# A minibinder against Rhodobacterales FliS

The target is the flagellar protein FliS from Rhodobacterales.

Target sequence: MNVAFARRLYRRTENATAPPVEDPHQIVLTTLSELETALRSLEDAQAHGARYPEASVSRSLTAIYILQSSLDFEQGEDIAANLFRLYEFCRQQVLRAFRGDHDAELGQARTTIGEIASAWREIGPQVRAGGE

Starting binder: EEEEEIEELEEELEELLKEFEKKYGKKIADYYGDMIKKRLKEAKEARKEDPDYPPGLIKMELKAALKLLKALLEGDAAKKLFKIFKDLFDEDDQ

A model of the two together, with the target as the first chain:
Amino acid sequence: MNVAFARRLYRRTENATAPPVEDPHQIVLTTLSELETALRSLEDAQAHGARYPEASVSRSLTAIYILQSSLDFEQGEDIAANLFRLYEFCRQQVLRAFRGDHDAELGQARTTIGEIASAWREIGPQVRAGGE
Amino acid sequence: EEEEEIEELEEELEELLKEFEKKYGKKIADYYGDMIKKRLKEAKEARKEDPDYPPGLIKMELKAALKLLKALLEGDAAKKLFKIFKDLFDEDDQ
């Protein structure tokens, strides 16, 4: 119980004079959006036979670290495991592409992230914390 | 030269993981450390087996991991993510 009280007090102190601090649901949604944008840049480079922008590779890898680190395996074990595998698929496609594999499925990775983002947006913050 | 840069980034990783442990505790620090080090080991194995392995890719993977740790150590973002993980650990007491 003291932990729940500390959580509420901690949040109020953080928000005393500034715009609302991003909630966990918004962090995940923002990260998904950034990942989708980075993957589109990589997909575009692949389609044109161009060099992959290193900034987009770095951004993709960082976003995937954040997304996989935010998964709640204890309360949504099957869903978290499936999401972990989907993010890992995306990570492998980025690595494959940069290593010169012209068949890397960057388009499928981008589409997958877009679908996750859409589902995440519709679920809302309560499902993230206690969800299915 | 690339190897020297990788060694410098690995030293920074160890320093950040020590800061992470001080701020968030050993359990959380080990979780991130184990994931990052496993991926680094896999990348180094892939480089060993692939003569055309692109220069700089291991550094990019390391920098992504460092960015994660720095983001979680930053003020508002780190506080928010820490609260999420703290809540999960407290509720899943075994």

Every structure and binding outcome here is a prediction, with no measured affinity behind it.

## Helix 3 and its flanks

Step 1 is L72M+K79M. Binder L72 has no lasting target contact, while K79 rests against target E14. The pair comes out ahead in the prediction and becomes the current lead. The binder repositions, but neither methionine finds a steady partner, so the contacts do not explain the gain.

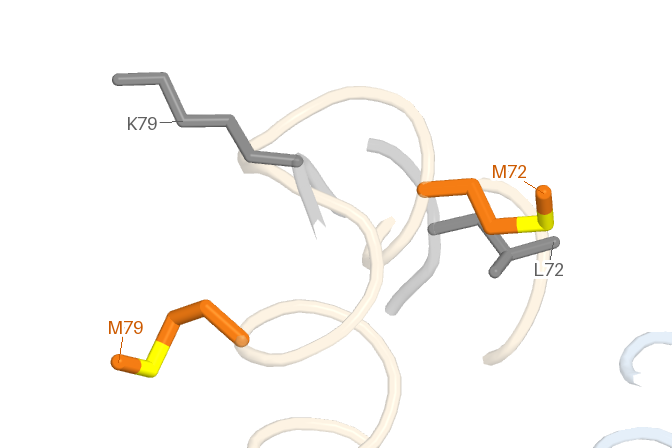
L72M+K79M with the old binder laid onto the new pose, old side chains gray and new ones orange; target residues, blue in close-ups, are too distant to appear. Throughout, dashed lines are the polar contacts of just the one model drawn; only those that persist from model to model count as bonds in the text.

Step 2, Y31E+P54V, replaces a tyrosine grazing target Q68, F73 and F84 and a loop proline lying against target F98 and R99. The predicted effect is strongly negative. No reliable placement emerges; a loosened loop or a charge near aromatic rings could be responsible.

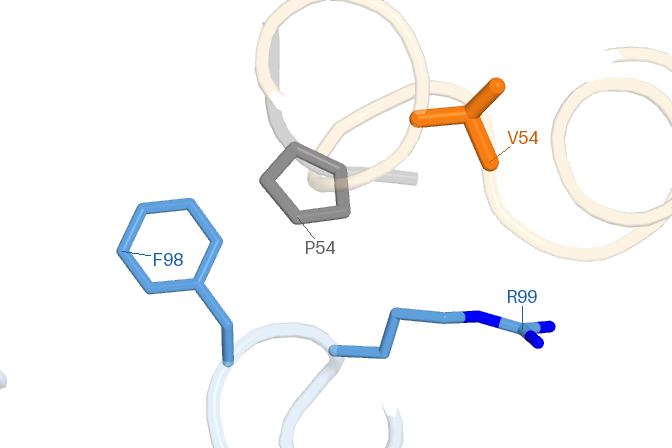
P54V laid onto the earlier pose, with target F98 and R99.

In step 3, K67R+A71F, neither original residue holds a steady contact. The variant is predicted to bind more tightly and becomes the current lead. R67 reaches target T62, and both F71 and binder L68 meet target I66, although binder F89 leaves target E34. Covering the hydrophobic I66 plausibly helps, but the replacements share the credit.

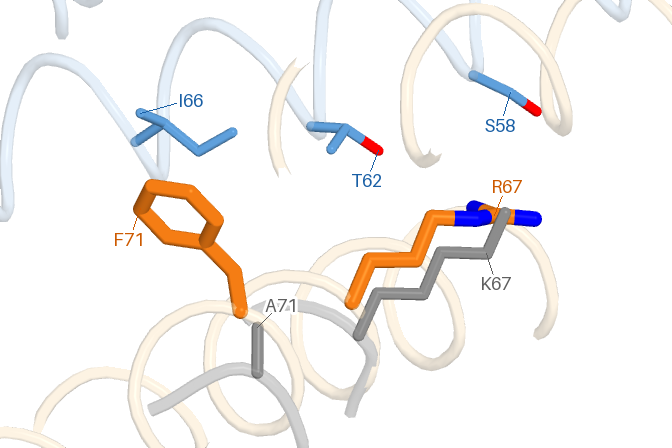
K67R+A71F with target S58, T62 and I66.

Step 4 makes L57Q, where the leucine nestles against target L95, F98 and R99. It falls far behind in the prediction. Glutamine keeps L95 and F98 but not R99, and binder D50 loses its salt bridge to R99. A polar amide probably suits this greasy patch poorly.

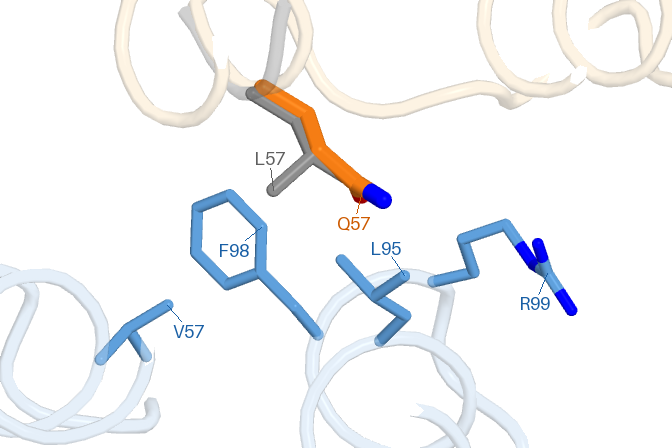
L57Q with target V57, L95, F98 and R99.

Step 5 is P54I+L68M. The proline touches target F98 and R99, the leucine target Y65, I66 and S69. Predicted binding is much weaker. Both new residues keep those partners, yet the binder shifts: its D50 and Y53 release target R99, and its L57 releases target L95. Proline may be needed to shape this loop, though neither replacement is isolated.

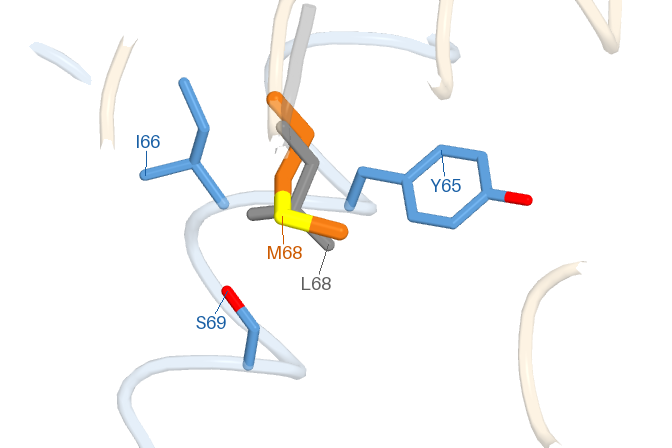
L68M with target Y65, I66 and S69.

Step 6, Y31M+A64V, changes a tyrosine brushing target F73 and F84 and an alanine tucked against target L61, T62 and Y65. The predicted effect is heavily negative. M31 makes no steady contact, and V64 keeps the same neighbours, but the pose moves and binder E61 leaves target L95. Valine may be too bulky for this close approach between helices.

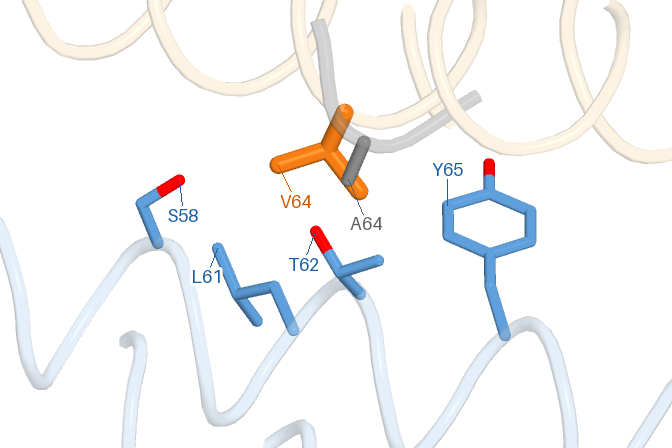
A64V with target S58, L61, T62 and Y65.

## Helices 2 and 4 and the F98 patch

Step 7 is M35L, at a methionine leaning on target Y65. The prediction is essentially unchanged, and the current lead stays. Leucine only skims target Y65 and F84, suggesting that close packing here matters little.

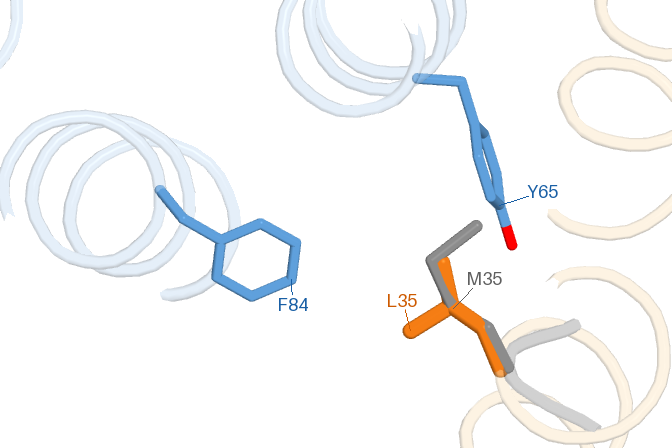
M35L with target Y65 and F84.

Step 8, L57I+F89P, replaces the leucine on target L95, F98 and R99 and a phenylalanine on target R59. The variant is predicted to bind far more weakly. In a shifted pose, I57 retains only F98 and P89 has no steady partner; a new salt bridge from binder E42 to target R91 does not compensate. Isoleucine's early branch may fit badly, and proline may disrupt helix 4.

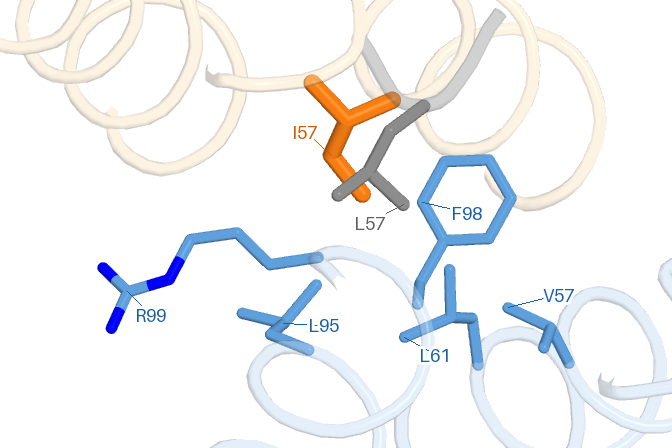
L57I with target V57, L61, L95, F98 and R99.

Step 9 is Y31H+L81N. The tyrosine just reaches target F73 and F84, and the leucine sits on target I27 and T30. The prediction comes out about level, so neither is kept. Both positions lose contact, but the binder resettles with its M79 on target P24, its F82 on target T30 and its R67 hydrogen-bonded to target T62, perhaps offsetting the loss.

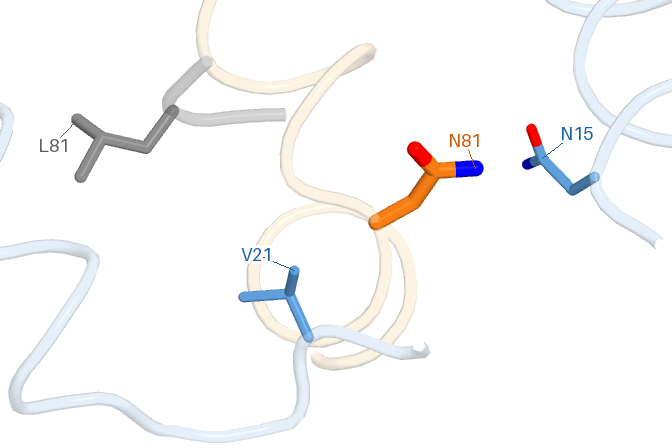
L81N with the old binder laid onto the new pose, showing target N15 and V21.

In step 10, A46K+A78N, the first alanine lightly touches target R99 and the second lies against target I27. The predicted effect is sharply negative. The complex has no dependable pose; lysine might repel R99, or asparagine might crowd I27.

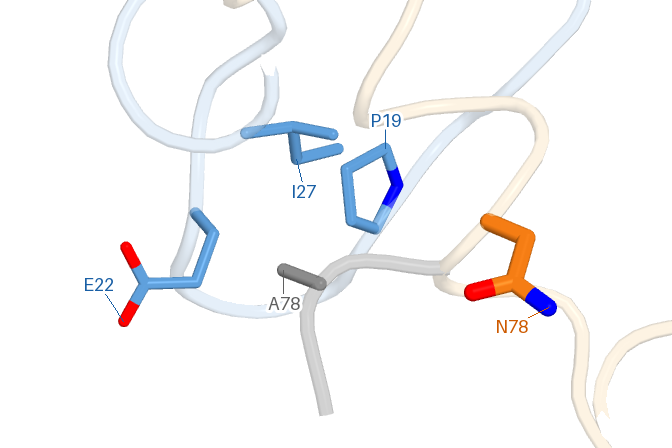
A78N laid onto the earlier pose, with target P19, E22 and I27.

Step 11 tries L57M, again at the leucine on target L95, F98 and R99. It comes out behind in the prediction, though less severely than glutamine. Methionine preserves these contacts, but the bridge from binder D50 to target R99 disappears. Leucine's shape therefore seems to matter along with its hydrophobicity.

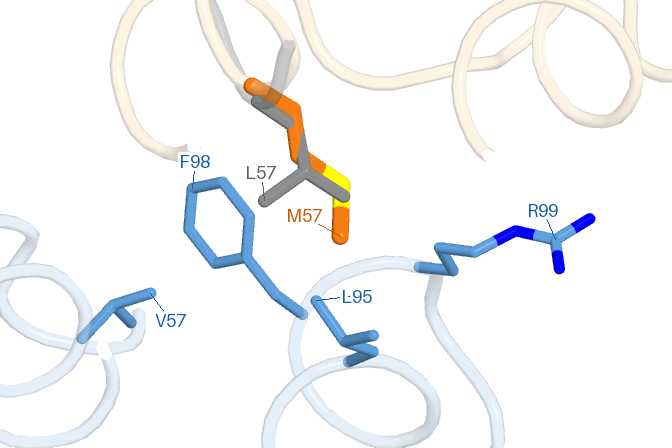
L57M with target V57, L95, F98 and R99.

## Around target Y65 and R91

Step 12 is Y32S+D92K. The tyrosine lies on target S69 and hydrogen-bonds to its backbone, while the aspartate has no regular partner. Predicted binding hardly moves, and the current lead stands. S32 only grazes S69 and K92 stays free, but binder Y31 now meets S69 and bonds to the backbone of target Q68, apparently standing in for its neighbour.

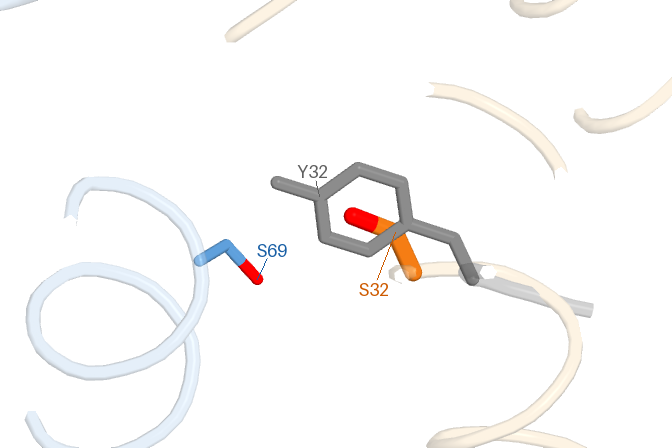
Y32S with target S69.

Step 13 is R39Y+A78L. The arginine lies along target Y65 and the like-charged R91, hydrogen-bonds to target Q68 and forms a salt bridge with target E88; the alanine touches target I27. The variant is predicted to bind much more weakly. No convincing pose remains. Tyrosine cannot supply the salt bridge, and leucine may be too large at 78.

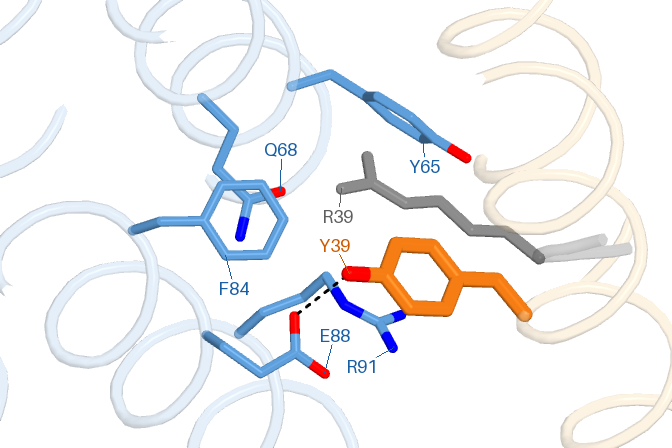
R39Y with target Y65, Q68, F84, E88 and R91.

Step 14, R39E+E61A, changes that same arginine and a glutamate that pairs with target R91 and touches target L95. The predicted effect is strongly negative, with no trustworthy placement. Although E39 could in principle pair with R91, it probably repels target E88, and alanine removes the existing bridge to R91.

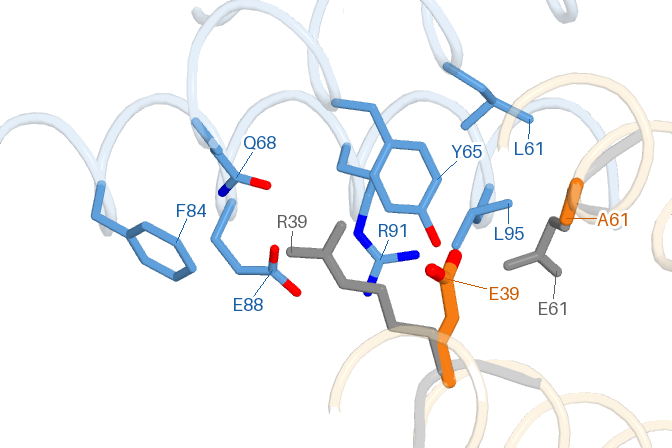
R39E+E61A laid onto the earlier pose, with target Y65, Q68, E88, R91 and L95.

Step 15, I36W+R39Q, replaces the arginine together with an isoleucine that also rests on target Y65. This lands far behind in the prediction, again without a settled pose. Glutamine lacks the charge for target E88, and tryptophan may crowd Y65. The loss of R39 links steps 13 to 15, but it is never tested alone.

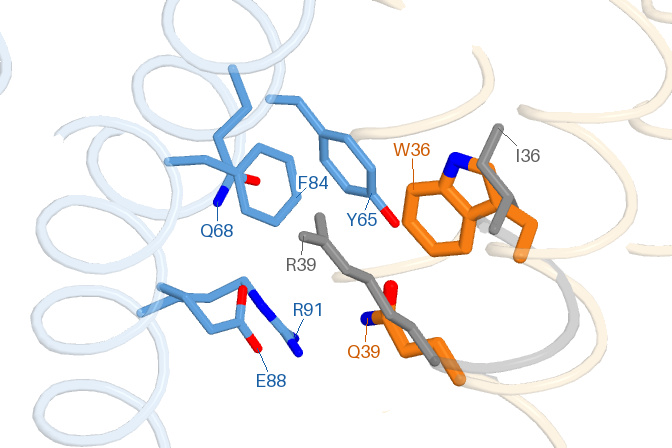
I36W+R39Q laid onto the earlier pose, with target Y65, Q68, F84, E88 and R91.

## The loop before helix 4 and the central helices

Step 16 is A77S, at a loop alanine just brushing target I27. The predicted effect is positive, and this becomes the current lead. Serine lightly touches target E22 and I27, and binder R67 gains a hydrogen bond to target T62. A small polar group may suit this edge, though such faint contacts leave the reason uncertain.

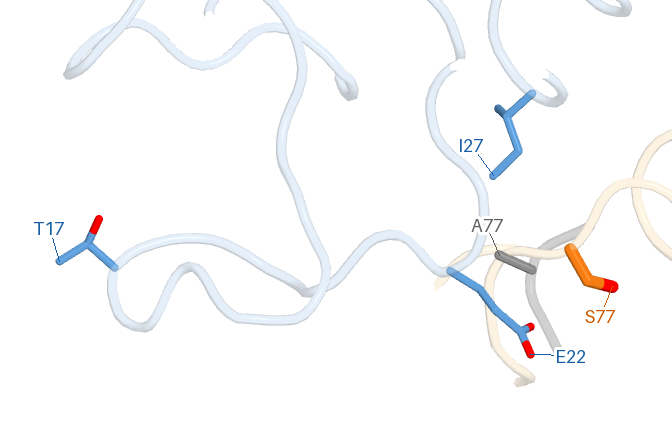
A77S with target T17, E22 and I27.

Step 17, D50N+L68I, replaces the aspartate paired with target R99 and the leucine on target Y65, I66 and S69. Predicted binding drops steeply. N50 has no steady partner, I68 loses S69, and as the pose shifts, binder R67 and F71 leave target T62 and I66. The missing charge and the altered branching could both contribute.

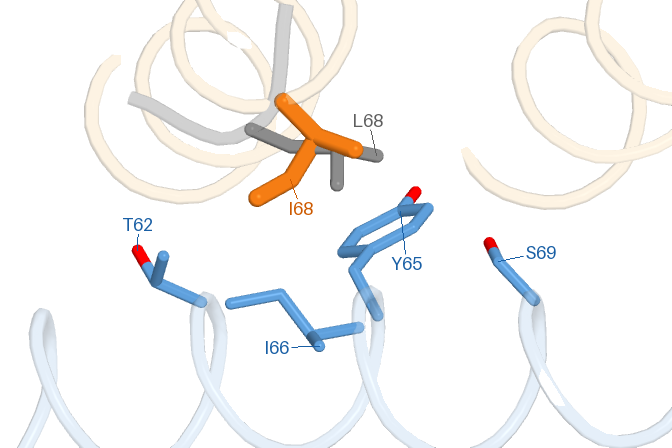
L68I with target T62, Y65, I66 and S69.

Step 18 is M35W+A78S, with the methionine on target Y65 and the alanine now against target Q26. The prediction is roughly a tie, so neither is adopted. Tryptophan spreads over target Y65, Q68 and F84, while S78 makes no steady contact and binder L81 leaves target I66. These changes may cancel, or each may matter little.

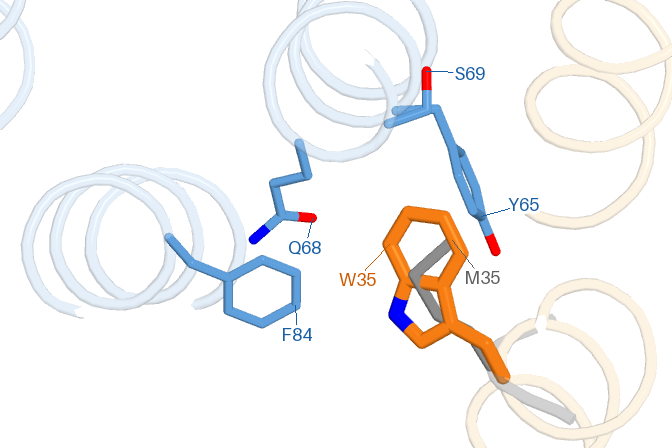
M35W with target Y65, Q68, S69 and F84.

## What FliS asks of a binder

The best design is that of step 16, carrying K67R+A71F+L72M+A77S+K79M. It is predicted to bind far more tightly than the start, with a confidently modelled interface.

Final binder: EEEEEIEELEEELEELLKEFEKKYGKKIADYYGDMIKKRLKEAKEARKEDPDYPPGLIKMELKAALRLLKFMLEGDSAMKLFKIFKDLFDEDDQ

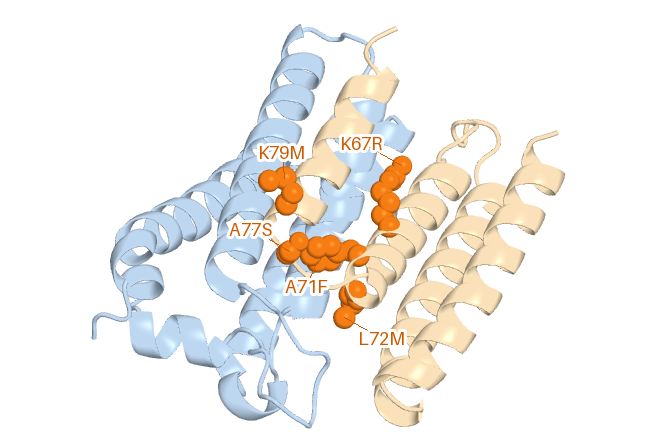
The final complex, target pale blue and binder pale orange, with side chains that differ from the start as orange spheres.

The predictions favor leucine at binder position 57, against target L95, F98 and R99. This is the clearest preference, since both glutamine and methionine fall behind as single replacements. Paired replacements point, less firmly, to keeping binder P54 on that patch, a small A64 against target L61, T62 and Y65, and hydrophobic I36 and L68 on target Y65. They also favor complementary charges: binder R39 for target E88, E61 for target R91 and D50 for target R99.

The modelled gains come with binder R67 on target T62 and an aromatic F71 on target I66, with serine at 77, and with the less readily explained methionines at 72 and 79. Binder positions 32, 35, 81 and 92 tolerate the replacements tried. The predictions argue for avoiding polarity at 57, loss of the salt bridges and, more tentatively, extra bulk at 36, 64 or 78 and proline within helix 4.